# Designing a minibinder against an ArsR-family regulator

A proline near the start of a helix is the landmark of this site on a bacterial ArsR-family transcriptional regulator. Its ring offers a small nonpolar surface among serines and glutamines, with arginines farther along the helix and on a nearby strand.

Target sequence: MANVKRTPQREDLVCEVFCVHGEEVERARSSMLTDDVFEEMSGFYKLFSDRTRLKILWALRNGPLCVCDLCAVVGMSQPAVSQQLQKLRNGRIVKSRREGKVVYYSLDDEHIEAALDMAMEHVEEGER

Starting binder, 83 residues: DPEDEEAFNDLFDAAADLFTEIEDTEDEDEKDELYRRALDLLDRAVPYADEEGKDLLRFLLRYVRRERPAAAPEADRVEAKLN

This is the structural model for those sequences.
């Protein structure tokens, strides 16, 4: 009555002809960066790929904050914030400045703020 | 120095992880042992700290002194090394 239907998944997804377009490939290849630059870019983005670090960075967008104020803003313990600040400073995403007994953290430069803003704008487009 | 930076990061991360464990610990004897271990890790990190690392160490040592007064003498000894 009924036959078991066979689904050859792998063969259906394979391109029937080799279709590398030489002009498109050469155009793309001519604009490639070095592997070292891609590795540095990857490390940069990895530091942003954490919810906790993003909260800390977002808090710093409006100016420098000390560790205690960061804890209050993001709702985290002092050791937890200190651990994340160590990672961010090692990656040159934040910098610190001592004023007397207090150490203030800030975003390292304008590129960090721009990266945060672009990510936020992209996410907000999905809400519409 | 890359080797110093790596050693500092490893010791500091381990100490911070112990402080997180302390937050979830109710037994006072276990808490005392965790503080002793965390302070030992911070102390061992001192020789590897650059100036910004020293600031992070000072912050955590003062946190220990505030949160665990019984540990204050040891925290003070470690902090004194950061002069």
């Amino acid at each position: 009555m009924a036959n078991v239907k066979r689904t050859p998944q792998r063969e259906d997804l394979v391109c029937e002809v080799f279709c590398v377009h030489g002009e498109e490939v050469e155009r793309a290849r001519s604009s490639m960066l070095t592997d070292d630059v891609f590795e540095e870019m990857s490390g940069f983005y990895k530091l942003f790929s954490d919810r906790t670090r993003l909260k800390i960075l977002w808090a710093l967008r409006n100016g420098p904050l000390c560790v205690c104020d960061l804890c209050a803003v993001v709702g985290m313990s002092q050791p937890a914030v200190s651990q994340q600040l160590q990672k961010l400073r090692n990656g040159r995403i934040v910098k610190s400045r001592r004023e007397g007994k207090v150490v203030y953290y800030s975003l390292d430069d304008e590129h960090i703020e721009a990266a945060l803003d672009m990510a936020m704008e992209h996410v907000e487009e999905g809400e519409r | 120095d890359p080797e110093d930076e790596e050693a500092f990061n490893d010791l500091f991360d381990a100490a911070a992880d112990l402080f997180t464990e302390i937050e979830d610990t109710e037994d006072e004897d276990e808490k005392d042992e965790l503080y002793r271990r965390a302070l030992d890790l911070l102390d061992r990190a001192v020789p590897y700290a650059d100036e910004e690392g020293k600031d992070l160490l000072r912050f955590l040592l003062r946190y220990v002194r505030r949160e665990r007064p019984a540990a204050a003498p040891e925290a003070d000894r470690v902090e004194a090394k950061l002069n």

All structures and binding outcomes here are computed predictions, and none has been measured in an assay.

The binder meets the target mainly through its helices 1 and 3. Each mutant is made from the best design so far, which I call the working design. Target residues are always labelled as such, and all others are the binder's.

## Along the target helix

When F19Q is introduced into the starting design, predicted binding is greatly weakened. F19, on helix 1, rests against target P79, and with glutamine there the binder has no reliable placement. A proline ring offers no hydrogen bonding to an amide, so the likely cost is a lost hydrophobic contact. F19 stays.

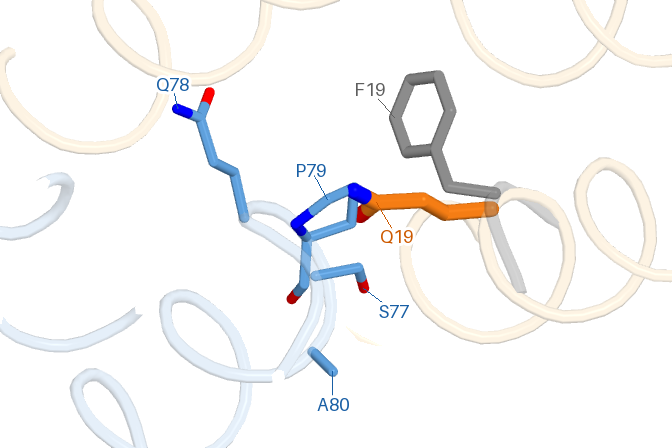
F19Q laid onto the earlier pose, with the old side chain gray, the new one orange, and target S77, Q78, P79 and A80 blue. Throughout, dashed lines are the polar contacts of just the one model drawn; the discussion ignores those that don't recur across predictions.

Against the working design, the F8Y+E52P mutant wins on predicted affinity. Position 8 touches target Q86 with either ring. On helix 3, E52 lies against target R89 and forms a salt bridge with it, while proline keeps the contact without the charge pair. Proline often suits the first turn of a helix and may steady this one, though neither mutation is tested alone. Both are carried forward.

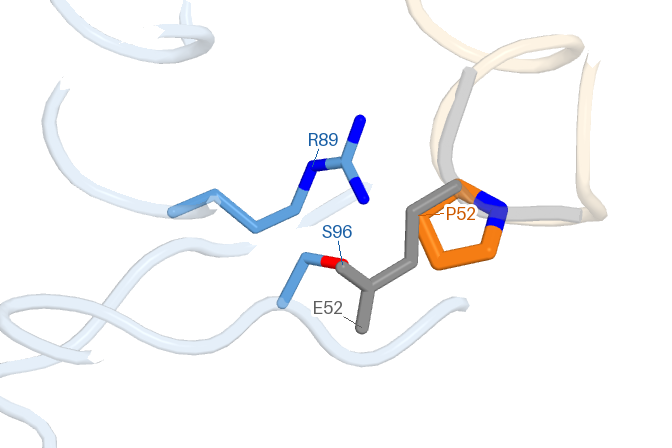
E52P beside target R89 and S96.

Modelled binding after N9D+F12Y is weaker. D9 still hydrogen bonds to target Q86 and N90. Y12 keeps the contacts of F12 with target S82 and Q86 and adds a hydrogen bond to that serine, which now touches F59 instead of L56. An extra hydrogen bond need not pay: the new hydroxyl or the new charge may cost more to strip of water than it returns. Neither mutation is kept.

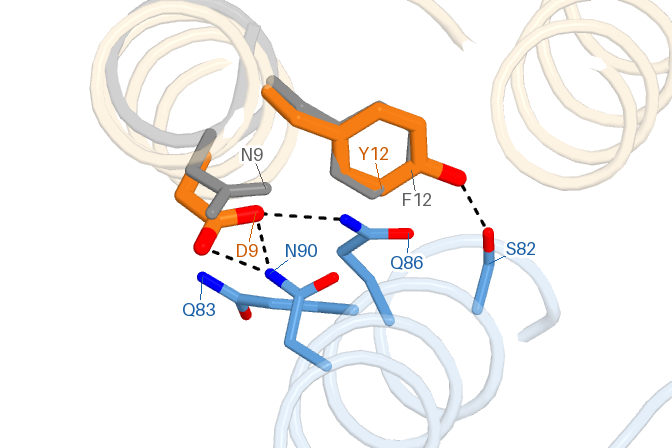
N9D+F12Y with target S82, Q83, Q86 and N90.

When F12V+D55G+L56I goes into the working design, computed binding falls sharply, and no dependable complex emerges. F12 and L56 normally meet target S82 and Q86, while D55 pairs with target R98 and touches target V103. The mutant removes a ring and a salt bridge, and all its new residues favor helices less than those they replace. Any of this could contribute, and the set is dropped.

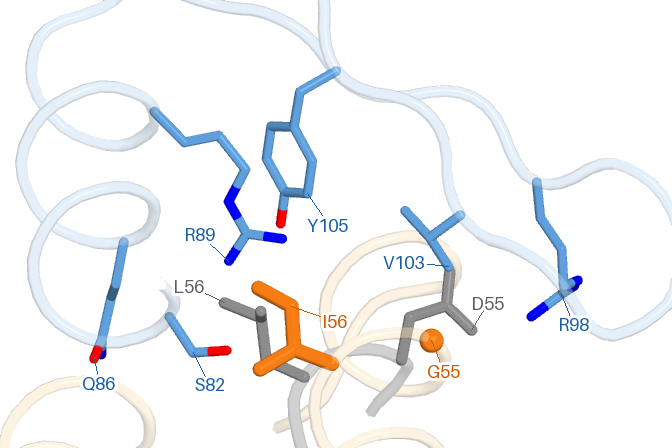
D55G and L56I with target S82, Q86, R89, R98, V103 and Y105.

## Around the target proline

The T20M mutant beats the working design on predicted affinity. T20, on helix 1, has no consistent contact with the target, whereas methionine reaches target A80. D13 also gains a backbone hydrogen bond with target Q83. A long, flexible, nonpolar side chain plausibly covers an alanine methyl group that threonine is too short to reach. As a lone mutation, T20M earns the credit, and it joins the working design.

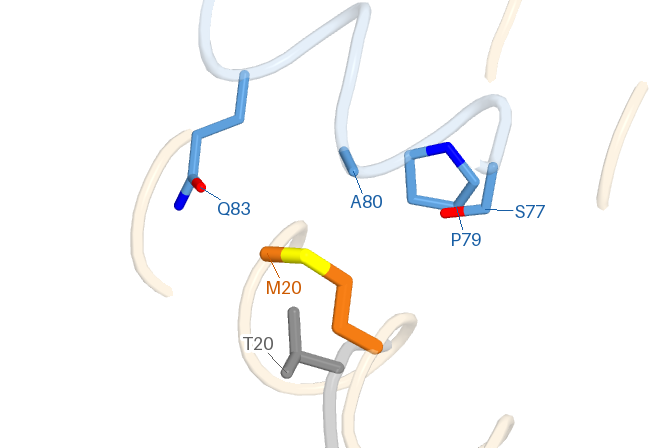
T20M near target S77, P79, A80 and Q83.

Binding after F19E+L60I is expected to be far weaker. F19 and helix 3's L60 both touch target P79, with L60 also meeting target S82, and the mutant cannot be docked with any certainty. A charge beside the proline probably repeats the problem of F19Q, although the altered shape at position 60 may add to it. Both are discarded.

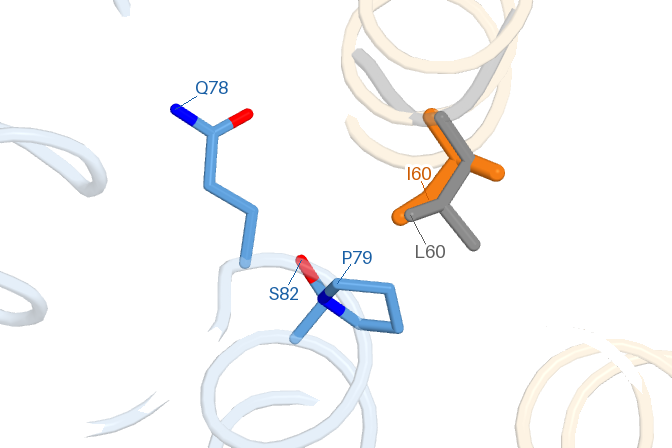
L60I with target Q78, P79 and S82.

With Y8W+E23K+Y63M introduced, predicted binding is much weaker. In the working design, Y8 contacts target Q86, E23 hydrogen bonds to target S77, and Y63 lies over target Q78 and P79. The mutant gives no trustworthy arrangement to compare. An acid generally suits the start of a target helix better than lysine does, but the bulkier tryptophan or the missing ring at 63 could matter as much. None is retained.

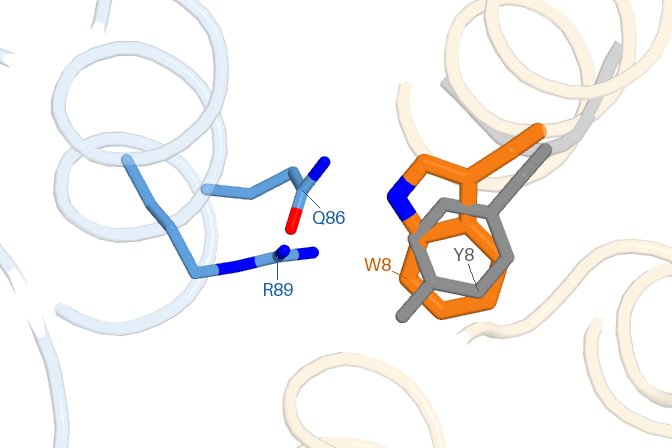
Y8W laid onto the earlier pose, beside target Q86 and R89.

## Helix 3 and the rim of the site

Against the working design, the L56I mutant loses heavily on computed affinity. Leucine sits against target S82 and Q86, whereas isoleucine only grazes target V67, S82 and Y105. Added contact between D55 and target R98 does not compensate. The two side chains are isomers, so shape is the likely issue: branching next to the backbone seems to spoil the fit. This mutation could by itself account for the earlier F12V+D55G+L56I result, without clearing its companions. L56 stays.

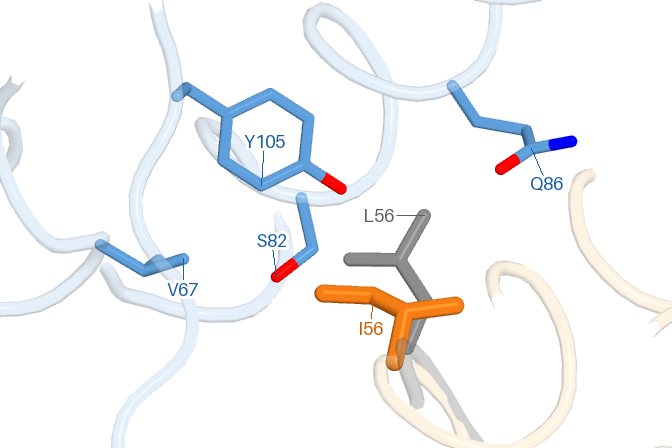
L56I among target V67, S82, Q86 and Y105.

Predicted binding after D17E+F59A is about the same. The longer acid at 17 keeps the hydrogen bond to target Q83. Alanine gives up the ring's contacts with target V67, C68 and Q78, and shows a backbone hydrogen bond with that glutamine instead. F59 thus seems less important than its size suggests, unless the two mutations offset each other. The working design is unchanged.

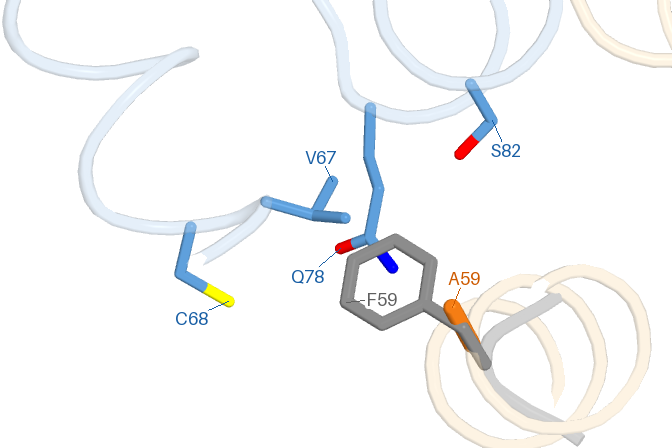
F59A with target V67, C68, Q78 and S82.

When E5L is introduced, modelled binding is left essentially unchanged. Position 5, early in helix 1, touches target N90 as either glutamate or leucine. A greasy side chain presumably has little to gain beside a polar amide at the rim, and E5 remains.

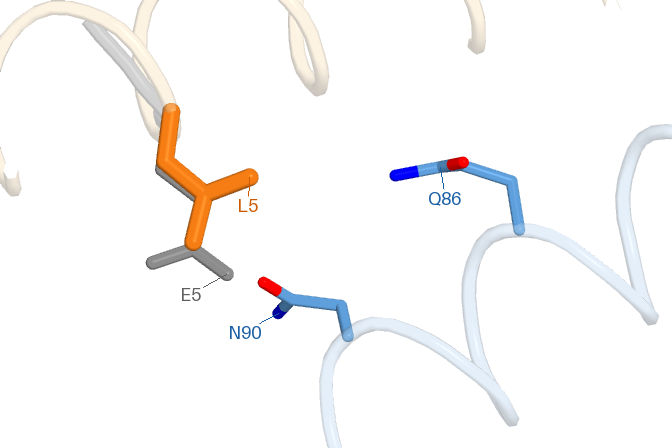
E5L beside target Q86 and N90.

The A16I+D55Y+F59Q mutant loses to the working design by a wide margin in predicted affinity. I16 adds target P79 to alanine's contact with target Q83, but D13 and D17 lose their hydrogen bonds to that glutamine. Y55 trades the salt bridge with target R98 for a position against target V67, V102 and V103. Q59 replaces the ring contacts with a backbone hydrogen bond to target Q78.

Elsewhere, M20 reaches target P79, E51 pairs with target R98 and P52 meets target S96, while L60 leaves target S82. Such widespread change suggests that added bulk at 16 or 55 shifts the binder into a poorer fit, despite the new contacts. The set is dropped.

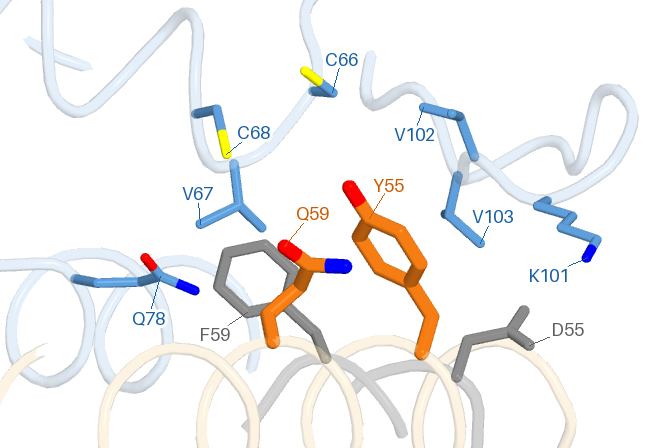
D55Y and F59Q with target V67, C68, Q78, V102 and V103.

## The length of helix 1

Computed binding after E5Q+Y8F+F19L is stronger. Q5 still touches target N90 and now hydrogen bonds to it, as paired amides can. Position 8 returns to phenylalanine and stays against target Q86. L19 keeps the contact with target P79, which M20 now also reaches, perhaps because leucine leaves more room.

The gain cannot be assigned to one mutation, but position 19 evidently does not need an aromatic ring. Together with the glutamine and glutamate mutants, this points to nonpolar character as what matters there. All three mutations are carried forward.

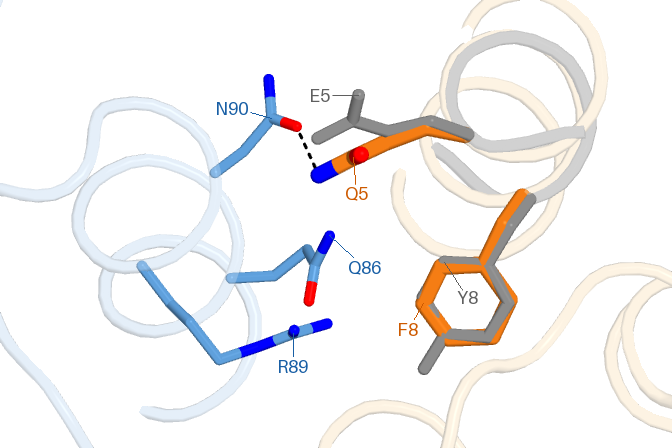
E5Q and Y8F with target Q86, R89 and N90.

When F8V+A16I+E23Q enters the working design, predicted binding drops steeply and the binder has no well-defined position. Valine shortens the side chain facing target Q86, isoleucine enlarges the one facing target Q83, and glutamine removes the charge near target S77. A16I has now appeared in two large losses, which suggests crowding, though it has company both times. None of these is kept.

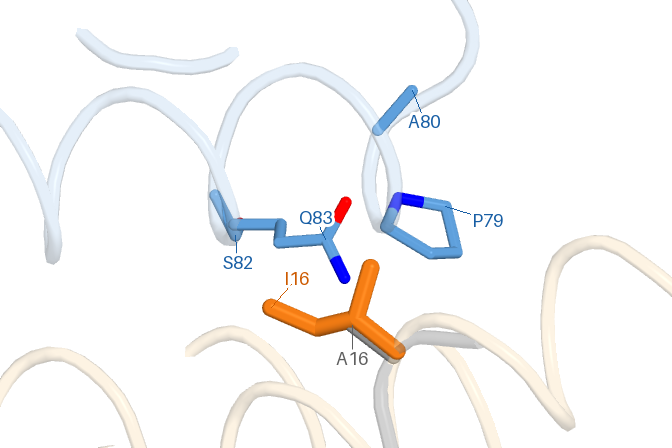
A16I laid onto the earlier pose, with target P79, A80, S82 and Q83.

## The aromatic residues of helix 3

Against the working design, the F59V+E74D mutant ties on predicted affinity. Valine holds on to target V67 but no longer reaches target C68 or Q78. Position 74, on helix 4, has no regular target contact with either acid. D13 loses a salt bridge with target K87, a change that the contacts at the mutated positions do not explain. Neither mutation is adopted.

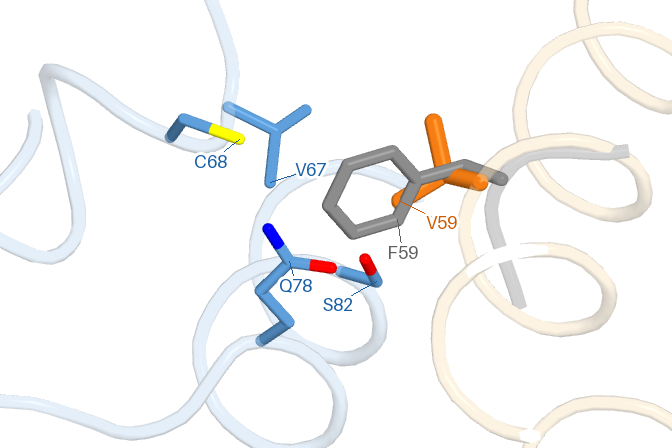
F59V, from F59V+E74D, with target V67, C68, Q78 and S82.

Modelled binding after I22A+F59V is about the same. Position 22, on helix 1, makes no lasting contact with the target before or after, and V59 again touches only target V67. Repeated ties with different partner mutations strengthen the case that the ring at 59 is dispensable. The working design keeps I22 and F59.

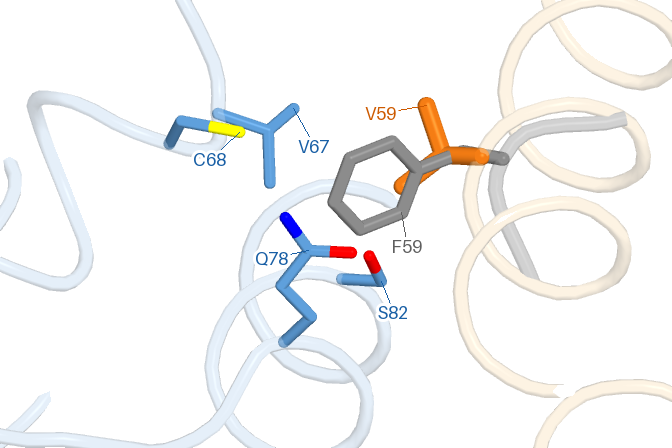
F59V, from I22A+F59V, with target V67, C68, Q78 and S82.

When F8Q+A16N+Y63S is introduced, binding is predicted to be far weaker, with no credible bound structure. The original residues lie against target Q86 (F8), target Q83 (A16), and target Q78 and P79 (Y63). Polar replacements may look like natural partners for glutamines, but they remove two broad rings and enlarge a small side chain. Lost surface and crowding are both plausible causes, and the mutant is set aside.

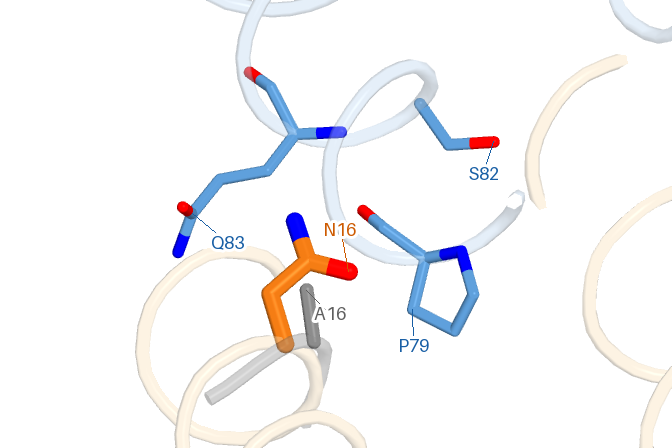
A16N laid onto the earlier pose, with target P79, S82 and Q83.

## The whole interface

The best design overall is the starting binder with E5Q+F19L+T20M+E52P, and its predicted binding is far stronger than at the start.

Final sequence: DPEDQEAFNDLFDAAADLLMEIEDTEDEDEKDELYRRALDLLDRAVPYADEPGKDLLRFLLRYVRRERPAAAPEADRVEAKLN

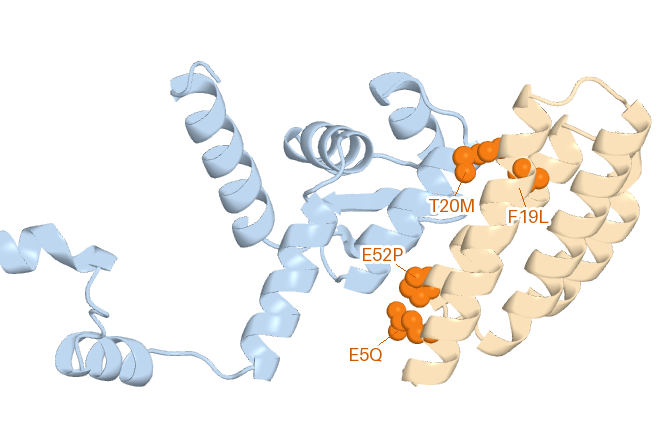
The final complex, with the target pale blue, the binder pale orange, and side chains that differ from the start as orange spheres.

The predictions favor nonpolar cover around target P79 and A80, supplied by L19, M20, L60 and Y63. Farther along, they favor F12 and L56 against target S82 and Q86, phenylalanine or tyrosine at 8, and probably a small residue at 16. The clearest evidence comes from lone mutations, which support a hydrophobic side chain at 19, methionine's reach at 20 and leucine's shape at 56.

Polar contacts surround this center in the confidently modelled complex. Q5 and N9 bond to target N90, D13 and D17 to target Q83, E23 to target S77, and R66 to target Q78. The acids D13, D50 and D55 pair with target K87, R89 and R98, respectively. The individual worth of these contacts is untested. Position 52 accepts proline, position 5 tolerates leucine, and position 59 can shrink to valine or alanine.

The predictions argue against a polar residue at 19 and isoleucine at 56. With less certainty, since the mutations come in groups, they also disfavor bulk at 16, losing the acids at 23 and 55, losing the rings at 8, 12 and 63, and combining an acid at 9 with tyrosine at 12.